# Nanobody mutations at an interface with a GCN5-like N-acetyltransferase

The target was a GCN5-like N-acetyltransferase from Photobacterium sp.

Target sequence: MTQFTSERLLLERLVHSVSDASKAQLIAQIPSLLEADVVENLPPYFHAIDSEAKAVRWLDRMLSESELFLVRQKHGDDLMGFLFVSPDPAGEVHIGYLLGKAHWRKGYAFELLQRFISYAQTRDEWKVLIGGVEVSNTASSNLLTKLGFAPQQSSKGVVFYRYSLD

Starting nanobody, numbered sequentially along the chain: QVQLVESGGGLVQAGGSLRLSCAASGRTTSVYAMGWFRQAPGKERDIVAAINWVDGETYYADSVKGRFTISRDNAKNTVYLQMNSLKPEDTAVYYCNAARSPLYRGYEGDSWGQGTQVTVSS

The two are predicted to dock like this:
Amino acid sequence: MTQFTSERLLLERLVHSVSDASKAQLIAQIPSLLEADVVENLPPYFHAIDSEAKAVRWLDRMLSESELFLVRQKHGDDLMGFLFVSPDPAGEVHIGYLLGKAHWRKGYAFELLQRFISYAQTRDEWKVLIGGVEVSNTASSNLLTKLGFAPQQSSKGVVFYRYSLD
Amino acid sequence: QVQLVESGGGLVQAGGSLRLSCAASGRTTSVYAMGWFRQAPGKERDIVAAINWVDGETYYADSVKGRFTISRDNAKNTVYLQMNSLKPEDTAVYYCNAARSPLYRGYEGDSWGQGTQVTVSS
């Protein structure tokens, strides 16, 4: 089971074999986490997840399309958000995250990604981390730059930022 | 870009079997997972099964677990869905999918096949 901690956070990979009770508890929290402001700039299938049935379908899709990490407070059960990690056969790893609105502007995104970069450096098969940011999202572009990502050419309004893993 | 061509759909009696194939071409080294979604009339497109393109780990929706098997042939860049013990509720258009990341919009998002109809008669 993959999990690691930072100063304030616990990151835990959700596996398909997670207990029914743990999965049910997670599903109950998803609708309030994925509120409109949080998902505004994400693809349409992140929107309007306002029931447990929709949360189950959303979670199933996320698990099929990424290594999905839960972001929790280190000393509690509170779900704060998700980290999505999608490695490909060439060792290019597409990443993204979301945090519930209550956790914005508290340095959690920087802490989360900084800790994940340290974890990623232990993965020999991973060569580069990639984050896609809409050109208008200056907060995310500033965050990735601060973490040491470098921009590449934009494509259709998205700038892809890269971090080489040694 | 990844191009996907599905085959193997058709009409089958309840309890029968079908094998769907999806041949991938193009930049398949930029794929995290390939899989199958299905869409019945008036319903959303739902995940059926997926296979990780790096380590071969599989995922199945609860409704098909134990009846469907996803597999791949790396030499042919082809994904298969073996569908056994078919039920009328499995009737849908089945779409092959190549996923890069769940978070990207537009151009850099998922690639989809055109769909193949599976009809299960009672």

All structures and outcomes below were predicted computationally, and none has been tested by experiment.

## CDR3 and CDR2 beside the target's helices

Design 1 combined Arg105Ser and Gly109Glu in the binder's CDR3. Arg105 had hydrogen-bonded to the backbone of target Glu40 and Leu42, rested against Asn41 and Pro43, and formed a salt bridge with Glu134. Gly109 had no stable contact. The main finding was that the pair strengthened the predicted interaction, and this became the working design. Ser105 packed against and hydrogen-bonded to target Tyr45, binder Tyr107 gained contact with target Val158, and Glu109 made no lasting contact. A short polar side chain may have fitted beside Tyr45 better than a long, flexible arginine, although neither mutation was tested alone.

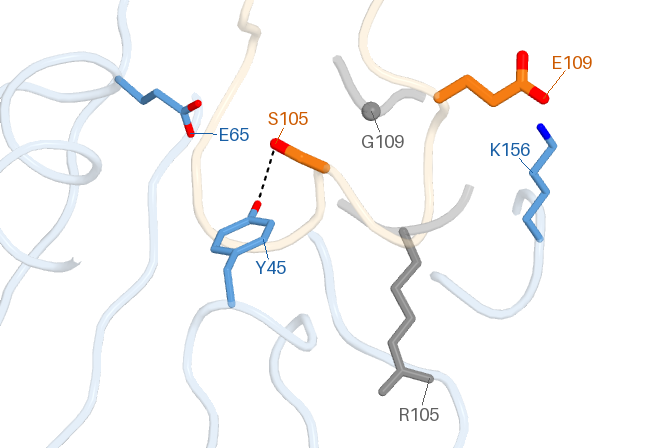
Arg105Ser and Gly109Glu near target Tyr45, Glu65 and Lys156, with the old binder overlaid on the new pose, old side chains in gray, new ones in orange and target residues in blue. Each close-up shows one of several predicted models, with close polar atoms joined by dashes; only those that persist from model to model count as bonds in the text.

Design 2 introduced Tyr59Leu in CDR2, where the tyrosine had packed against target His16 and Asp60 and hydrogen-bonded to Asp60. With this mutation, predicted binding improved, and Leu59 was carried forward. The leucine lay against Leu63 and Ser64 on a target helix. A compact hydrophobic side chain probably suited the surface around Leu63 well enough to outweigh the lost hydrogen bond.

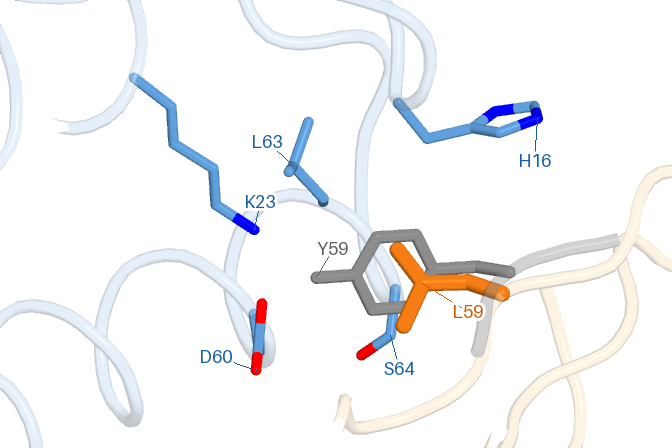
Tyr59Leu with target His16, Asp60, Leu63 and Ser64.

## CDR3 against the target's strands

Design 3 carried Ser101Asn in CDR3. The serine had only grazed target Tyr45, Glu65, Ser86 and His94. In the presence of Ser101Asn, modelled binding appeared essentially unaffected, and the working design stayed as it was. Asn101 hydrogen-bonded to the backbone of target Phe84 and His94 and to Ser86, and it packed against Ser86 and His94. Meanwhile, binder Glu57 lost its salt bridge with target Arg13. The amide suited the polar groups of these strands, but that loss, or the cost of shedding water from the amide, may have offset the gain.

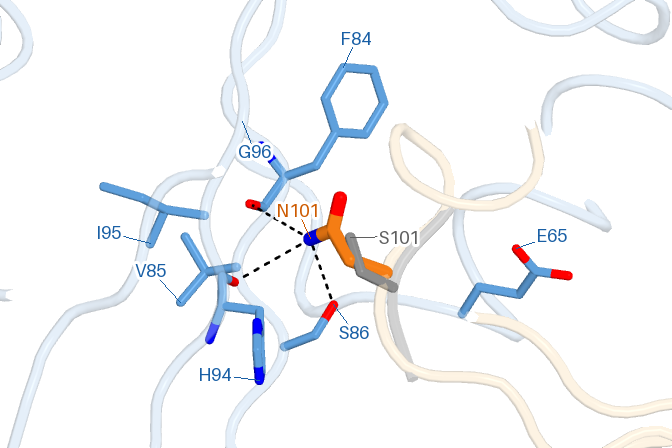
Ser101Asn with target Phe84, Ser86 and His94.

Design 4 made the CDR3 mutation Leu103Asn, replacing a leucine that had packed against target Phe46 and Gly96. With asparagine engineered in, the nanobody was predicted to be a far looser partner, and the mutation was dropped. No reliable bound arrangement emerged, so new contacts could not be assigned. Asparagine is close to leucine in size, which suggested that the position needed a nonpolar surface to meet the target's phenylalanine.

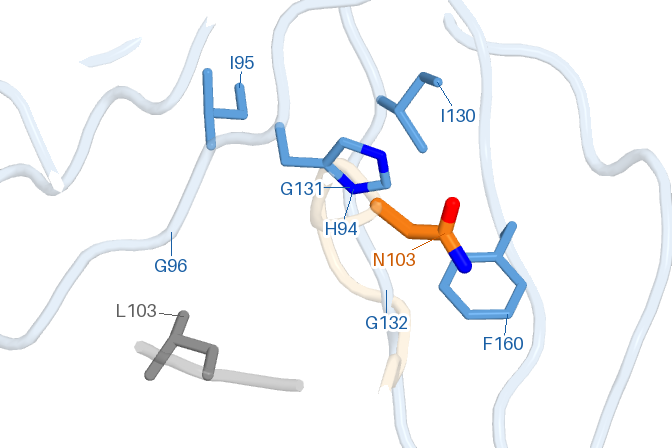
Leu103Asn overlaid on the working design's pose, near target His94, Ile95, Gly96 and Phe160.

Design 5 tested Ser101Pro at the serine that had lightly brushed target Tyr45, Glu65, Ser86 and His94. As far as predicted binding went, this was strongly detrimental, and it was not kept. Pro101 packed against target Ser86 and His94, and binder Tyr32 reached target Ser64. However, binder Ile47 and Leu59 both lost contact with Ser64, and binder Arg100 left target His94. Unlike serine and asparagine, proline cannot donate a hydrogen bond and tightly restricts the backbone. It may have reshaped CDR3 and shifted the nanobody on the target.

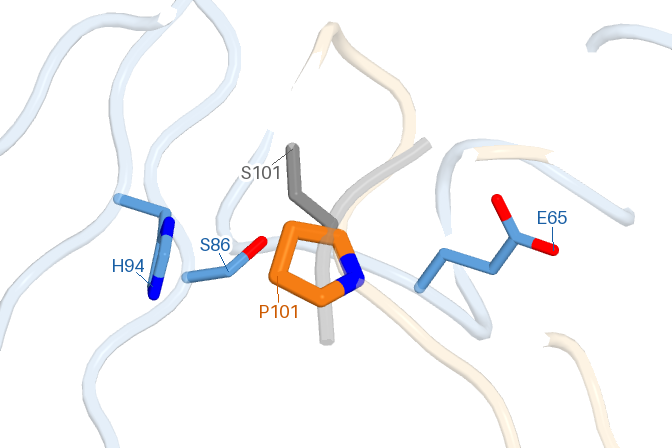
Ser101Pro with target Glu65, Ser86 and His94.

Design 6 paired Val31Thr in CDR1 with Tyr104Phe in CDR3. Val31 had made marginal contact with target Asp88 and Pro89. Tyr104 had packed against target His94, Gly132 and Phe160 and hydrogen-bonded to the Gly132 backbone. The computed outcome was a decline in binding, and both mutations were discarded. Thr31 stayed peripheral, while Phe104 retained His94 and Phe160 but lost Gly132. New contacts from the backbone of binder Thr58 to target His16, and from binder Pro102 to target Phe46, did not make up the difference. The missing tyrosine hydroxyl was the likelier cause, though Val31Thr could not be excluded.

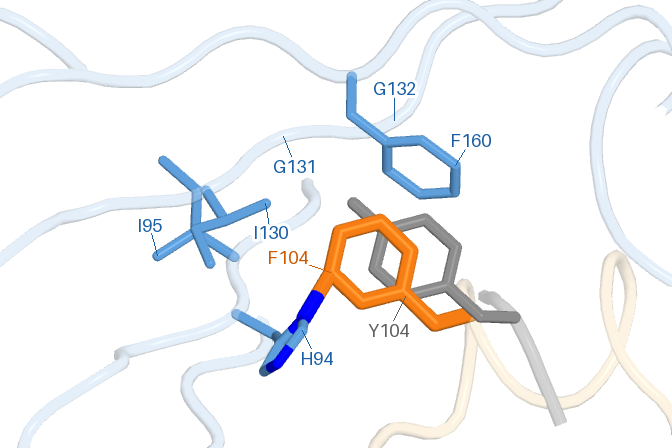
Tyr104Phe with target His94, Gly132 and Phe160.

Design 7 combined Asn97His and Ser101Asn in CDR3. Asn97 had scarcely reached target Glu65, and Ser101 had only light contact with target Tyr45, Glu65, Ser86 and His94. The key result was a stronger predicted interaction, and both mutations entered the working design. His97 hydrogen-bonded to Glu65, and Asn101 repeated its bonds to Phe84, Ser86 and His94. Binder Leu103 gained contact with target Leu42, while the salt bridge from binder Glu57 to target Arg13 was again lost. Because Ser101Asn alone had been neutral, the gain pointed to His97, either by itself or together with Asn101. Histidine's slightly longer reach probably brought a hydrogen-bond donor within range of the glutamate.

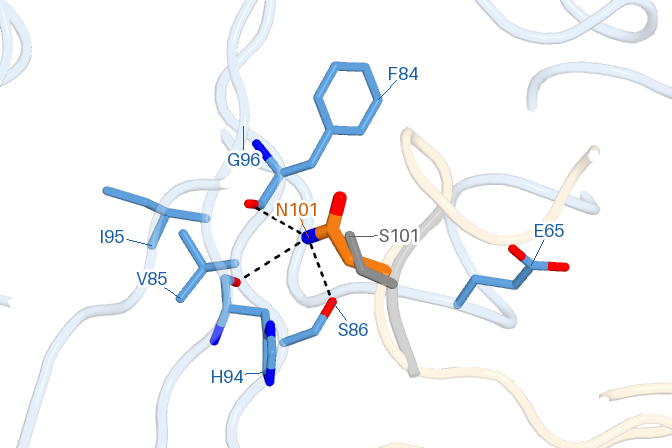
Ser101Asn, as modelled in design 7, with target Glu65, Phe84, Ser86 and His94.

## CDR1, CDR2 and the middle of CDR3

Design 8 introduced Ser30Asn in CDR1, where the serine had just skimmed target Asp88. Predicted binding was about the same with this mutation, and it was not adopted. Asn30 packed against Asp88, and binder Tyr32 and Leu103 gained contacts with target Ser64 and Tyr97, respectively. Hydrogen bonds present in the working design, from binder Ser105 to target Glu65 and from the backbone of binder Gly106 to target Tyr45, disappeared. Position 30 seemed to lie at the rim, where a little extra packing counted for little.

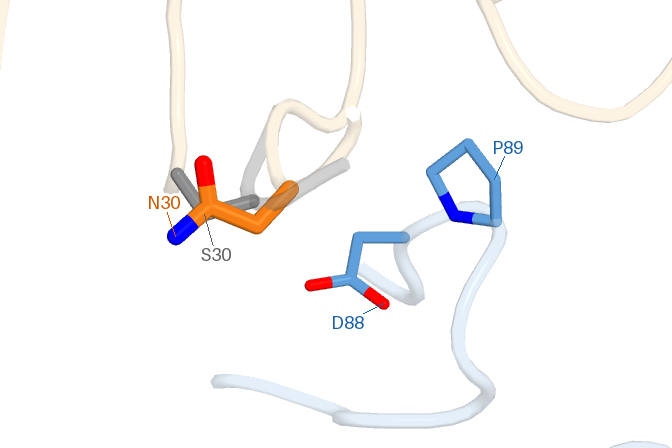
Ser30Asn with target Asp88 and Pro89.

Design 9 combined Leu59Arg in CDR2 with Leu103Tyr in CDR3. In the working design, Leu59 rested on target His16, Leu63 and Ser64, and Leu103 on target Leu42, Phe46, Phe84 and Gly96. In the presence of both mutations, modelled binding appeared greatly diminished, and the leucines were retained. The complex could not be placed with confidence. Arginine may have brought an unwelcome charge to the Leu63 patch, and tyrosine may have been too large or too polar for the pocket around position 103. Their separate effects were unresolved.

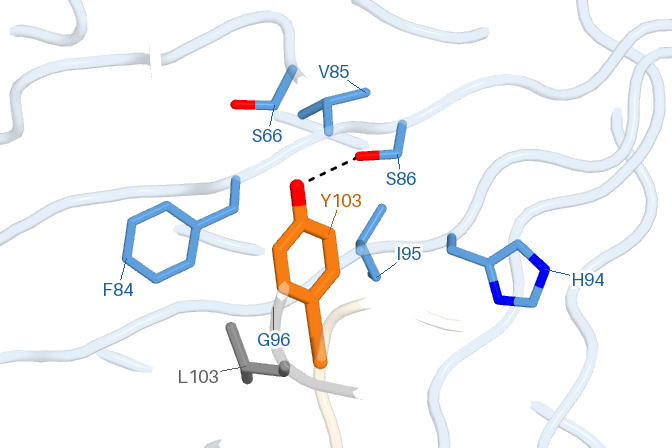
Leu103Tyr with target Phe84, Ser86, His94 and Gly96.

Design 10 carried Tyr32Ser in CDR1 and Pro102Gly in CDR3. Tyr32 had packed across target Glu65, Ser66, Glu67, Ser86 and Pro87 and hydrogen-bonded to the backbone of Ser66 and Glu67. Pro102 had packed against target Met62, Glu65, Ser66 and Phe84, with a hydrogen bond from its backbone to Tyr45. Once these mutations were built in, the nanobody was expected to be a much looser partner, and neither was kept. No dependable binding mode was found. Both removed a well-packed ring, and glycine probably also loosened CDR3, so either could have been responsible.

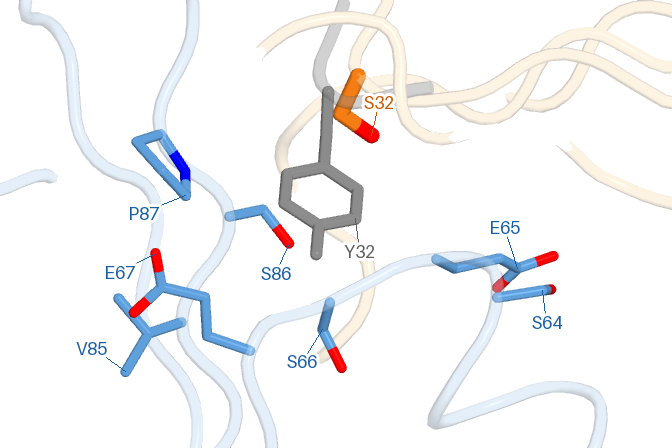
Tyr32Ser with target Glu65, Ser66, Glu67, Ser86 and Pro87.

Design 11 paired Tyr32Leu in CDR1 with Val54Ile in CDR2. Tyr32 had bridged the target's Glu65 to Glu67 segment and its Ser86 and Pro87, while Val54 had rested on target Asp88 and Pro89. For predicted binding, the pair was highly detrimental and was set aside. The position of the nanobody on the target became uncertain. Leucine could supply neither tyrosine's flat ring nor its hydroxyl, which seemed a more disruptive change than lengthening valine to isoleucine. This agreed with design 10, although position 32 was never varied alone.

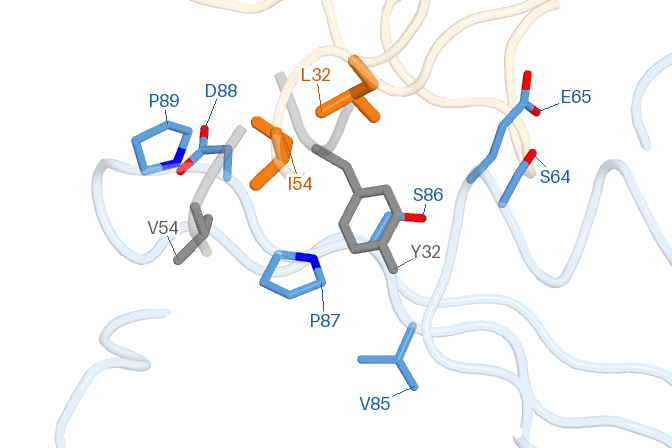
Tyr32Leu and Val54Ile with target Glu65, Ser86, Pro87, Asp88 and Pro89.

## CDR3 around target Tyr45 and Glu65

Design 12 made two CDR3 mutations, Arg100Gly and Gly106Ala. Both original residues had formed hydrogen bonds through their backbones, Arg100 to target Ser86 and Gly106 to target Tyr45. The result was a predicted decline in binding, and the working design was unchanged. Gly100 only brushed target Glu65 and Ser86, Ala106 made no persistent contact, and binder Ser105 lost its bond to Glu65. Design 8 had lost the same bonds at positions 105 and 106 without a net penalty, so added flexibility at position 100 was a plausible but unproven cause.

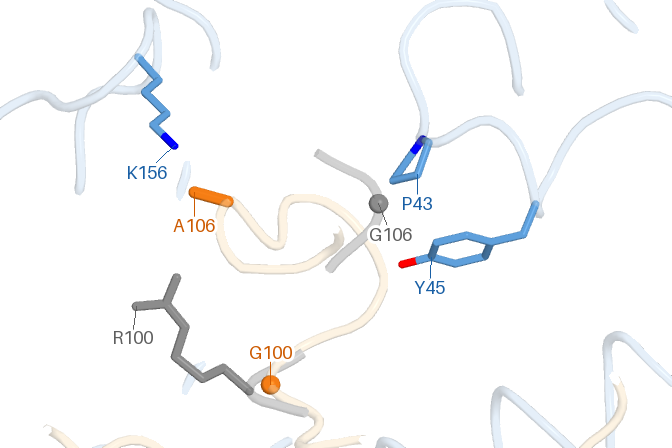
Arg100Gly and Gly106Ala with target Pro43, Tyr45 and Lys156.

Design 13 combined His97Asp and Tyr104Phe in CDR3. His97 had hydrogen-bonded to target Glu65, and Tyr104 had lain against target His94, Gly132 and Phe160 while bonding to the Gly132 backbone. The central finding was that the predicted interaction weakened sharply, and both mutations were rejected. No trustworthy model of the complex resulted. Asp97 would have placed a negative charge beside Glu65, and this repulsion may have compounded the loss of the tyrosine hydroxyl. That reading fitted the milder decline in design 6, which also contained Phe104, but it did not isolate either mutation.

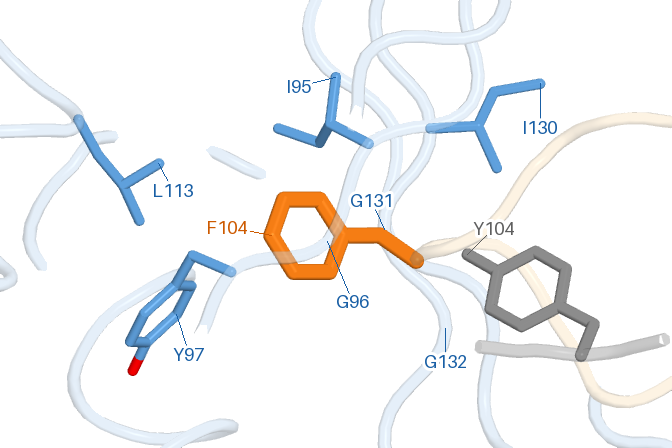
Tyr104Phe overlaid on the working design's pose, near target Ile95, Gly96, Ile130 and Gly132.

Design 14 carried Ser30Ala in CDR1 and Gly106Ser in CDR3. Ser30 had been in slight contact with target Asp88, and the Gly106 backbone had bonded to target Tyr45. Computed binding was largely unaffected by the pair, which was not carried forward. Ala30 remained marginal, Ser106 had no consistent contact, and binder Ser105 again lost its bond to target Glu65. Binder Tyr32, Asp46 and Tyr107 gained packing against target Ser64, Arg57 and Phe160, respectively. Position 106 thus appeared to accept a small side chain, which further implicated Arg100Gly in design 12.

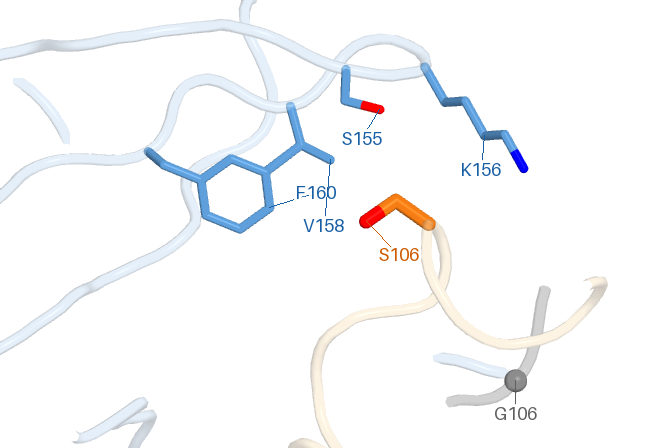
Gly106Ser near target Ser155, Lys156, Val158 and Phe160, with the old binder overlaid on the new pose.

Design 15 combined Pro102Thr and Gly106Lys in CDR3. Pro102 had nestled among target Met62, Glu65, Ser66 and Phe84, and the backbones of both binder residues had bonded to target Tyr45. In their presence, predicted binding appeared severely diminished, and the mutations were not kept. The bound orientation was too uncertain to interpret. As in design 10, losing the proline may have cost both hydrophobic packing and loop rigidity, although the long, charged lysine could also have interfered.

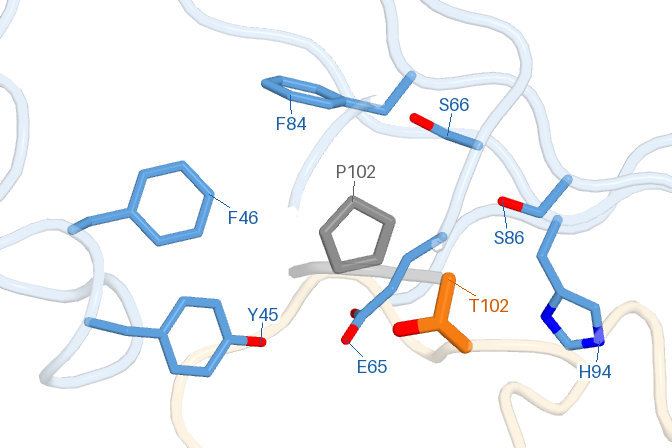
Pro102Thr overlaid on the working design's pose, near target Tyr45, Phe46, Glu65, Ser66 and Phe84.

## The overall interface

The best design was design 7, which carried Tyr59Leu, Asn97His, Ser101Asn, Arg105Ser and Gly109Glu. It was predicted to bind far better than the starting nanobody, and its interface was modelled with confidence.

Final sequence: QVQLVESGGGLVQAGGSLRLSCAASGRTTSVYAMGWFRQAPGKERDIVAAINWVDGETLYADSVKGRFTISRDNAKNTVYLQMNSLKPEDTAVYYCHAARNPLYSGYEEDSWGQGTQVTVSS

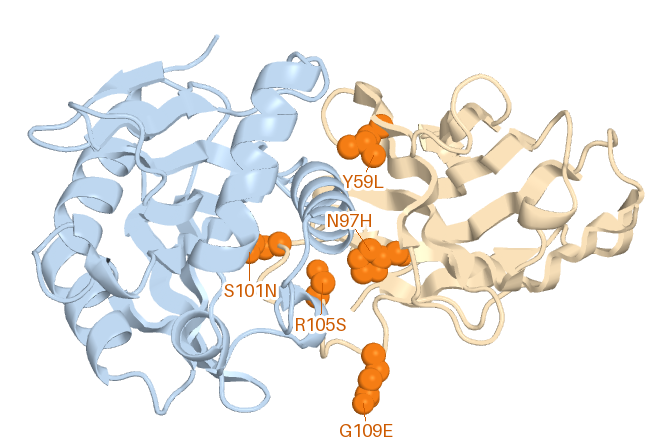
The final complex, with the target in pale blue, the binder in pale orange and the side chains that differ from the start as orange spheres.

The predictions favored an interface built around CDR3. Binder Pro102 supplied a rigid ring against target Met62 and Phe84, and Leu103 a medium-sized hydrophobic side chain among target Leu42, Phe46 and Phe84. Tyr104 offered an aromatic ring to target His94 and Phe160 and a hydrogen bond to the Gly132 backbone. Around this core, the preferred designs had a hydrogen-bond donor, His97, facing target Glu65, a polar residue at 101 and a small serine at 105, the last only ever introduced together with Glu109.

Outside CDR3, the predictions favored keeping Tyr32, with its ring and hydroxyl beside target Ser66 and Glu67, and placing leucine at 59 against target Leu63. Binder framework residues Phe37 and Ile47 packed on the same target helix, and Glu44 and Asp46 formed salt bridges with target Arg57, though none of these was varied. Binder positions 30 and 106 tolerated small substitutions without benefit.

The clearest mutations to avoid were proline at 101 and asparagine at 103, each strongly unfavorable in the predictions on its own. Evidence from paired mutations also argued, less directly, against replacing Tyr32 or Pro102, removing the hydroxyl of Tyr104, or placing an acid at 97, glycine at 100, arginine at 59, tyrosine at 103 or lysine at 106.